Student: A tyrosine lies among aliphatic side chains on the helical face of our target, the bacterial flagellar rod protein FlgC.

The target sequence is MSYFDILKIASTGLSAQRIRINVISSNLANANTTRTEDGTPYQKREVIFRTILDGELRGGVRVEKVVRDEKPPILKYEPGHPDANEEGYVAYPNINPIEEMVNMLEASRSYEANVTVLNTAKQLALKALEIGRA

The starting two-helix binder is DDLEEFIDAVDELDETIDIFDDIVEDILEYLEEIPDDDDPDGDDEDDVIEYFSRSAAAIQQIINSQIDELEDLIEELEE

Co-folded model of the target and the binder:
């Protein structure tokens, strides 16, 4: 495993967290979206990560896909809402904002861990430059 | 030259961590208040959701730019 392989592995981790944050942002922005273009409430997106098992980047992480959560919408009694059904219930996305905030905390910690790897690599490069100077 | 650009890119990532830390502190402060739900109609919750949605979008823009630049620099260093 080369020095550059370590950098690329950390970069895969950062890129995975980028996508995770994109999904969190979309879910939070649409937590109250009761009607999308197809007439149904917004469906929560989830990121599926995959550990790279082969090759030079073994041990890295990538996003395999972003999928829609299959959980049913949450029904709330709001008879005055324009999207309320005949019984006065509105279908809301099955998004728990607390869960999304926890996912943000996890993304922050994973991002920080990958940056720590890159900082270590940076310090090694800086020390190599110092050795090259008389 | 490519090594110095890599070092600068990593330093920018450190600055992003500070922004993340601020967002984490805000999340933790909010989570401490959740068990005390005195507002059944949830108006205050919607304001907090919007705040964190904006925070997530802001960090998203910063990270996308930094990661694309970092990946390019790593490839240039290898060559």
């Amino acid at each position: 495993m080369s020095y550059f392989d370590i950098l690329k592995i950390a970069s895969t981790g950062l890129s995975a967290q980028r996508i995770r944050i994109n999904v969190i942002s979309s879910n939070l922005a649409n937590a109250n979206t009761t009607r999308t273009e197809d007439g149904t409430p917004y469906q929560k997106r989830e990121v599926i990560f995959r550990t790279i098992l082969d090759g030079e980047l073994r041990g890295g992480v990538r996003v395999e896909k972003v999928v829609r959560d299959e959980k049913p919408p949450i029904l709330k009694y709001e008879p005055g809402h324009p999207d309320a059904n005949e019984e006065g219930y509105v279908a809301y996305p099955n998004i728990n904002p607390i869960e999304e905030m926890v996912n943000m905390l996890e993304a922050s910690r994973s991002y920080e861990a990958n940056v720590t790897v890159l900082n270590t690599a940076k310090q090694l490069a800086l020390k190599a430059l110092e050795i090259g100077r008389a | 030259d490519d090594l110095e650009e890599f070092i600068d890119a990593v330093d920018e990532l450190d600055e992003t961590i500070d922004i993340f830390d601020d967002i984490v502190e805000d999340i933790l402060e909010y989570l401490e208040e959740i068990p005390d739900d005195d507002d059944p109609d949830g108006d205050d919750e919607d304001d907090v959701i919007e705040y964190f949605s904006r925070s997530a979008a802001a960090i998203q823009q910063i990270i996308n730019s930094q990661i694309d630049e970092l990946e390019d620099l790593i490839e240039e260093l290898e060559e």

Tutor: That is the target's Tyr111, which both binder helices touch. Every structure and outcome here is computed, by comparing modelled interfaces, rather than measured.

Student: What is the predicted binding outcome of the first step, p.Leu3Phe and p.Glu78Thr in the binder?

Tutor: An improvement, so both carry forward. Position 3 moves from the target's Ala125 and Leu129 to its Phe4, pairing aromatic rings. Thr78 keeps contact with that Phe4 and replaces a salt bridge to the target's Lys8 with packing. Either edit could be responsible.

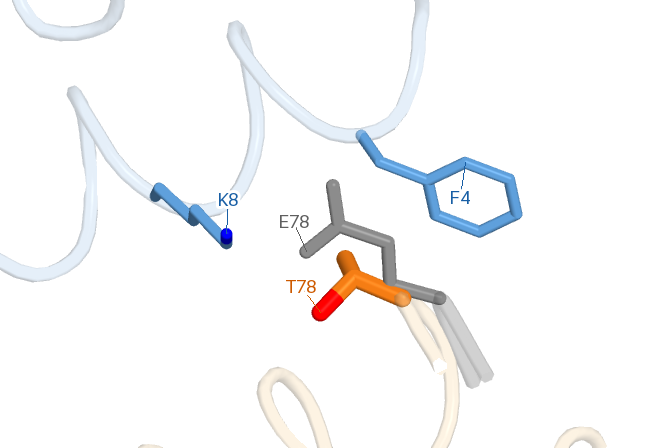
The p.Glu78Thr edit beside target Phe4 and Lys8, with the old side chain gray, the new one orange and target residues blue. Here and below, any dashes link polar atoms that lie close in one sampled model; the discussion ignores those that don't recur across predictions.

Student: Do p.Phe20Asn, p.Glu45Tyr, p.Phe52Tyr and p.Ala56Thr reduce predicted affinity?

Tutor: Yes, greatly, and the binder cannot be placed reliably. Phe20 lay against the target's Ile21, Ser108 and Tyr111, and Phe52 against its Met101. Adding polar groups to these greasy contacts may be costly, though no new contacts can confirm it.

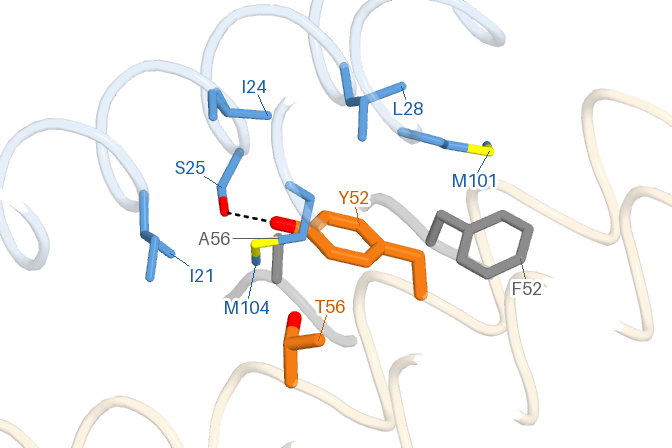
The p.Phe52Tyr and p.Ala56Thr edits near target Ser25, Leu28 and Met101.

Student: Where do p.Ile27Thr, p.Ser53Val and p.Ile67Thr stand against the best design so far?

Tutor: Far ahead in predicted binding, and all are kept. Val53 trades a backbone hydrogen bond for packing on the target's Ala29, while still touching its Leu28. Thr67 stays against the target's Leu14 and Arg18 and adds a hydrogen bond to Tyr111. Thr27 keeps the target's Met101 but lets go of Met104 and Leu105. The first two look well matched to their partners, but none is isolated.

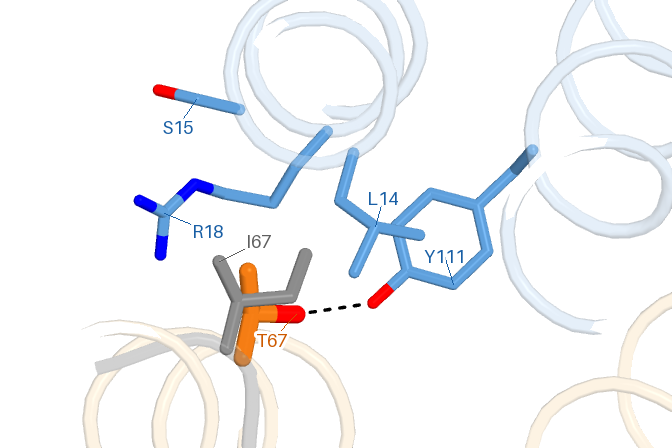
The p.Ile67Thr edit among target Leu14, Ser15, Arg18 and Tyr111.

Student: Should I expect p.Asp21Thr, p.Val24Thr and p.Thr78Glu to leave binding intact?

Tutor: Expect a change for the worse. Thr21 loses a salt bridge to the target's Arg109 but replaces repulsion from its Glu112 with a hydrogen bond. Thr24 loses the target's Met101 and brings a hydroxyl to a hydrophobic patch, a plausible cost. Glu78 regains the bridge to target Lys8 but sits near target Asp5, a like charge.

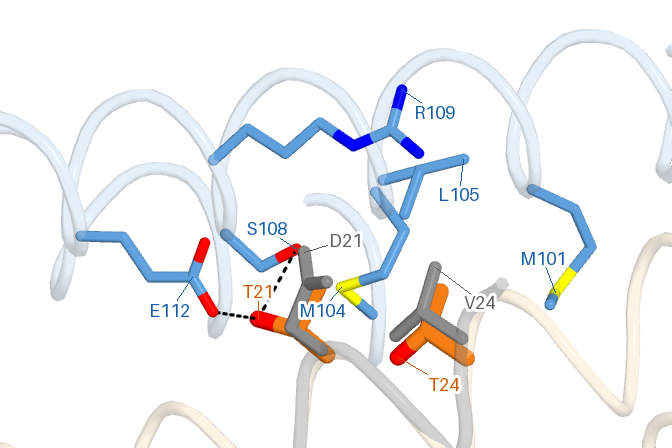
The p.Asp21Thr and p.Val24Thr edits near target Met101, Leu105, Arg109 and Glu112.

Student: What is predicted for p.Ile17Pro, p.Val24Arg and p.Glu25Trp?

Tutor: A large reduction, with a shifted pose. Pro17 loses the target's Tyr111 and probably distorts the first helix. Arg24 leaves the target's Met101 and Met104, pairing with its Glu112 but approaching its positive Arg109. Trp25 gives up a salt bridge to that arginine and finds no stable partner.

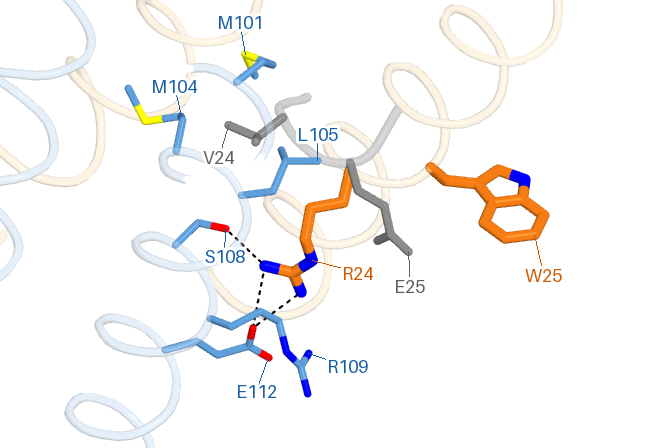
The p.Val24Arg and p.Glu25Trp edits near target Leu105, Arg109 and Glu112.

Student: Do p.Asp21Ser, p.Leu28Ile, p.Gln60Leu and p.Glu71Asp lower modelled affinity?

Tutor: Yes, sharply. Ser21 loses the bridge to target Arg109, and Leu60 swaps a hydrogen bond to target Ser25 for packing on target Ile21. Yet Ile28 adds the target's Met101 and Leu105, and Asp71 hydrogen-bonds to its Ser11 and Ser15. The contacts don't explain so large a drop.

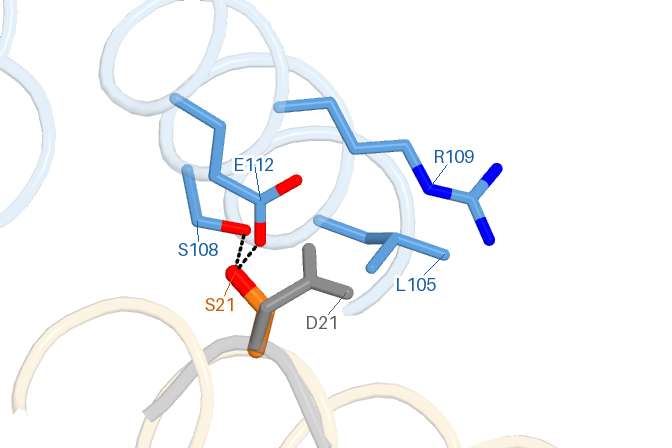
The p.Asp21Ser edit beside target Ser108, Arg109 and Glu112.

Student: How does a variant with p.Val24Ile, p.Leu28Asp and p.Asp46His compare?

Tutor: It is predicted to fall far behind, with no trustworthy pose. The binder's Val24 and Leu28 covered the target's hydrophobic stretch from Met101 to Leu105, while Asp46 only grazed its Asn32. A carboxylate against the target's Val102 is one likely problem.

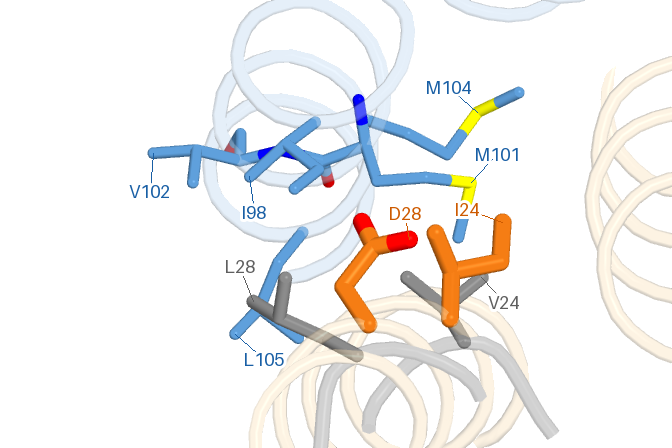
The p.Val24Ile and p.Leu28Asp edits, laid onto the earlier pose, near target Met101, Val102 and Leu105.

Student: Is binding expected to change with p.Phe20Leu, p.Glu25Ala and p.Gln60Asp?

Tutor: Yes, much for the worse. Leu20 keeps the target's Ile21 and Ser108 but no longer reaches its Met104, suggesting the ring fills this space better. Ala25 cannot bridge to the target's Arg109, and Asp60 rests against its Asn22 and Ser25 without the former hydrogen bond.

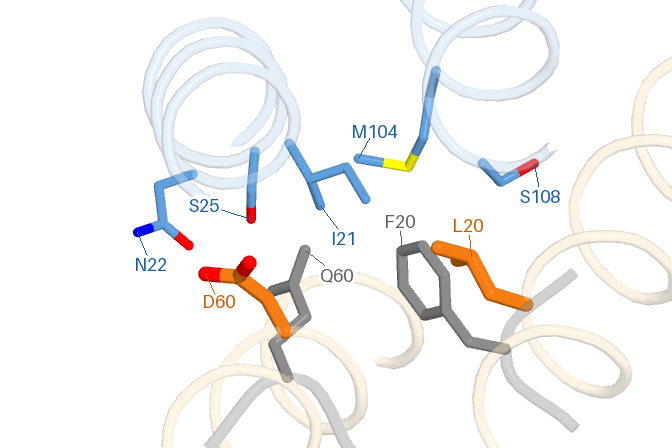
The p.Phe20Leu and p.Gln60Asp edits near target Ile21, Ser25 and Met104.

Student: What is the computed outcome of p.Leu31Met and p.Gln60Met?

Tutor: A reduction. Met31 extends from the target's Met101 to its Pro97 and Ile98, and Met60 leaves target Ser25 for target Ile21. Meanwhile the binder's Ile49 loses Met101, and its Asn64 switches a hydrogen bond from target Asn22 to Arg18. The flexible methionines may unsettle their neighbours.

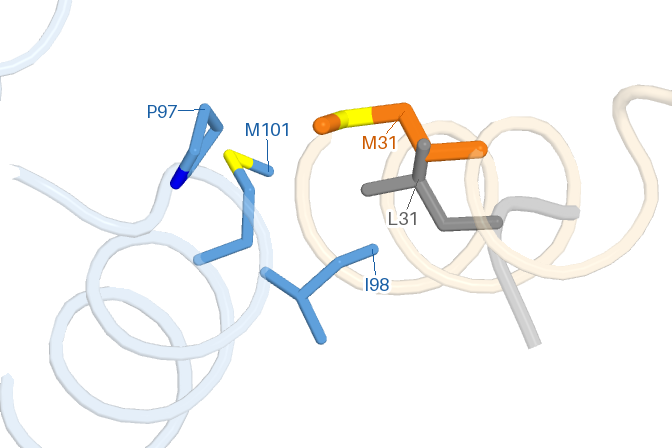
The p.Leu31Met edit beside target Pro97, Ile98 and Met101.

Student: Do p.Val10Leu, p.Leu13Asp and p.Val24Thr weaken predicted binding?

Tutor: Yes, considerably. Leu10 keeps the target's Leu118 and Lys122 but loses its Asn119. Asp13 abandons the target's Tyr111 and Val115, probably because a charge suits them poorly. Thr24 retains little of the valine's packing.

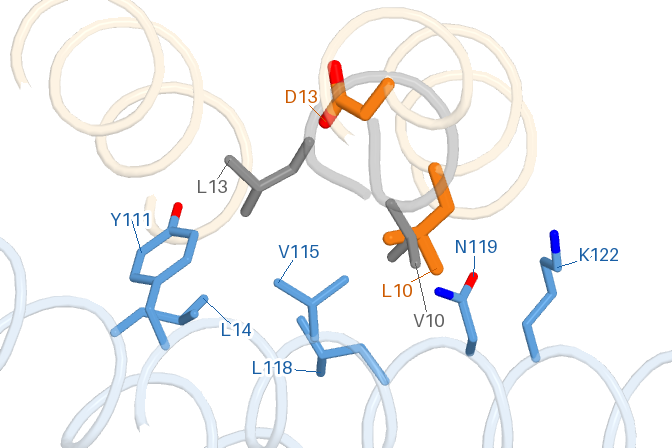
The p.Val10Leu and p.Leu13Asp edits near target Tyr111, Val115 and Leu118.

Student: Where do p.Ile17Leu, p.Asp68Glu and p.Leu77Ala leave the design?

Tutor: Far behind, by prediction. Leu17 still touches the target's Tyr111 and Glu112, Glu68 still bridges to its Arg18, and Ala77 settles against its Phe4. Elsewhere, the binder's Ile7 loses target Leu126 and its Leu13 loses Tyr111. Small shifts may matter, but the cause is unclear.

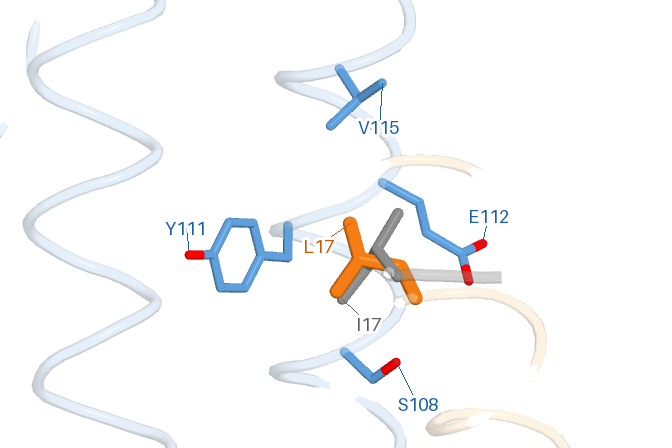
The p.Ile17Leu edit beside target Tyr111, Glu112 and Val115.

Student: Should binding stay intact with p.Asp14Asn, p.Asp21Tyr, p.Glu25Leu and p.Ile74Trp?

Tutor: No, it is predicted to be much worse, and the placement is uncertain. Both salt bridges to the target's Arg109, from Asp21 and Glu25, become impossible. Tryptophan may also crowd the target's Leu7 and Lys8, where the binder's Ile74 fitted.

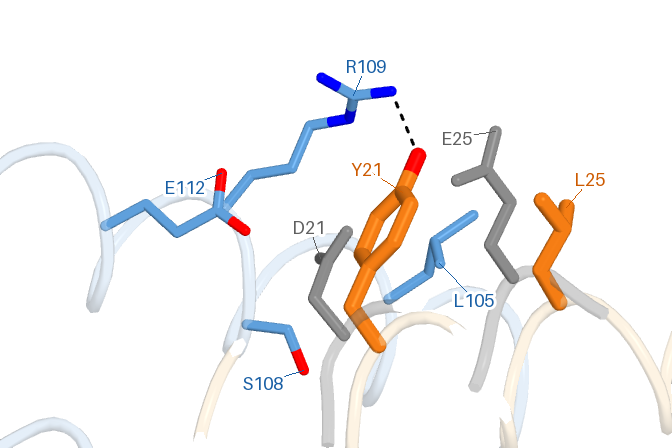
The p.Asp21Tyr and p.Glu25Leu edits near target Ser108, Arg109 and Glu112.

Student: What outcome is modelled for p.Glu45Asp and p.Phe52His?

Tutor: A large reduction, with no dependable pose. Glu45 merely brushed the target's Ile98, whereas Phe52 nestled among its Leu28, Met101 and Met104. The polar histidine is the likelier culprit, consistent with the earlier Tyr52 variant, though neither appears alone.

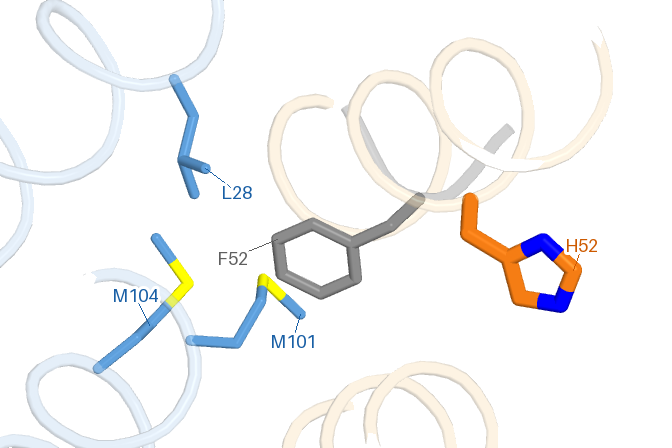
The p.Phe52His edit among target Leu28, Met101 and Met104.

Student: Do p.Phe6Pro, p.Asp46Tyr and p.Leu77Val reduce computed affinity?

Tutor: Yes, steeply. Pro6 loses the phenylalanine's contacts with the target's Leu7, Leu118 and Lys122, and may disturb the helix. Tyr46 and Val77 sit more firmly against the target's Asn32 and Phe4, apparently too little to compensate.

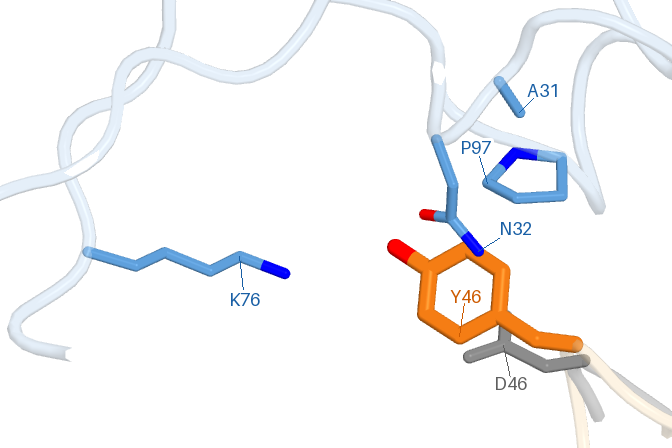
The p.Asp46Tyr edit near target Ala31, Asn32 and Pro97.

Student: How do p.Phe3Trp, p.Leu31Gly, p.Glu45Asp and p.Leu77Pro compare with the best design so far?

Tutor: They are predicted to trail far behind, and the model cannot settle on a pose. Glycine removes the side chain that touched the target's Met101, and both glycine and proline tend to weaken helices. Tryptophan's fit where Phe3 by now met the target's Ala125 and Leu129 remains unknown.

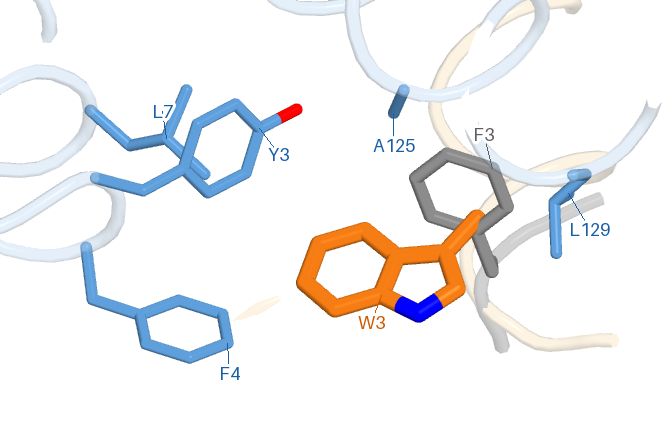
The p.Phe3Trp edit, laid onto the earlier pose, near target Phe4, Ala125 and Leu129.

Student: Should I expect p.Ile7Ala, p.Asp21Thr and p.Glu45Ile to change binding?

Tutor: Expect a change for the better, and all carry forward. Ala7 keeps the target's Lys122 but releases its Leu126, and Ile45 now packs against its Ile98. Thr21 keeps the hydrogen bond to target Ser108 and loses the Arg109 bridge, but no longer repels Glu112. This threonine also appeared in a losing step, so the accompanying edits evidently matter.

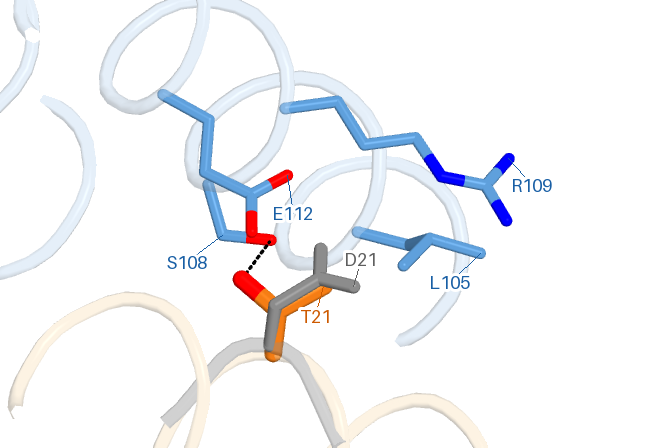
The p.Asp21Thr edit beside target Ser108, Arg109 and Glu112.

Student: What is the predicted outcome of p.Leu13Thr, p.Pro35Arg, p.Arg54Ala and p.Gln60Ile?

Tutor: An improvement, and all are kept. Thr13 holds the target's Tyr111 but loses its Val115. Arg35 newly reaches the target's Ile98, while position 54 stays out of contact. Ile60 trades the hydrogen bond to target Ser25 for packing on target Ile21. Leucine and methionine did likewise in losing variants, so that contact alone cannot explain the gain.

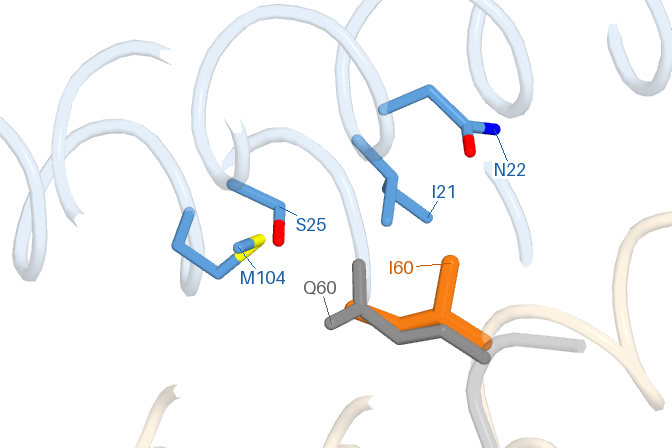
The p.Gln60Ile edit near target Ile21, Asn22 and Ser25.

Student: Do p.Asp18Thr, p.Ala56Gly and p.Glu71Val reduce predicted affinity?

Tutor: No, they leave it about as it is, and are not kept. Thr18 turns repulsion from the target's Glu112 into a hydrogen bond, while Val71 loses one to its Ser15. Position 56 has no stable contact either way. The effects may cancel.

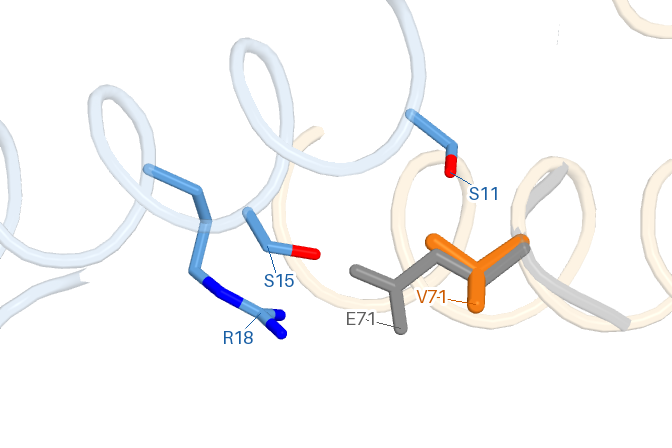
The p.Glu71Val edit near target Ser11, Ser15 and Arg18.

Student: Which design is best overall?

Tutor: The one from the seventeenth step, which has a confidently modelled interface and is predicted to bind far better than the start.

Its sequence is DDFEEFADAVDETDETIDIFTDIVEDTLEYLEEIRDDDDPDGDDIDDVIEYFVASAAAIIQIINSQTDELEDLIEELTE

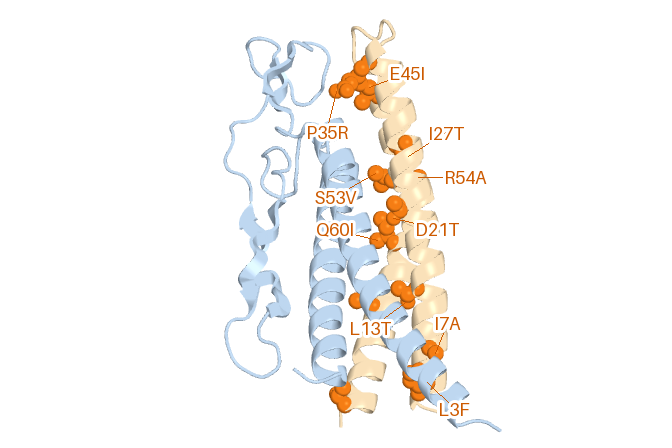
The final complex, with the target pale blue, the binder pale orange and side chains that differ from the start as orange spheres.

Student: What does this target want from a binder?

Tutor: The predictions favor a hydrophobic core, although grouped edits leave individual contributions uncertain. The binder's Phe20, Val24, Leu28, Leu31, Ile49, Phe52 and Val53 cover the target's Ile21, Leu28 and the stretch from Met101 to Leu105. The binder's Phe3, Phe6, Val10 and Ile74 continue that packing around the target's Leu7, Leu118 and Leu126.

Around the target's Tyr111, they favor isoleucine at binder positions 17 and 63 and small, uncharged threonines at 13 and 67, the latter making a hydrogen bond. At the edges, the binder's Asp11, Glu25 and Asp68 pair with the target's Lys122, Arg109 and Arg18, respectively, and Thr21 hydrogen-bonds to its Ser108.

They argue against prolines within the helices, polar replacements for the binder's Phe20, Val24 and Phe52, and charges at its positions 13 and 28.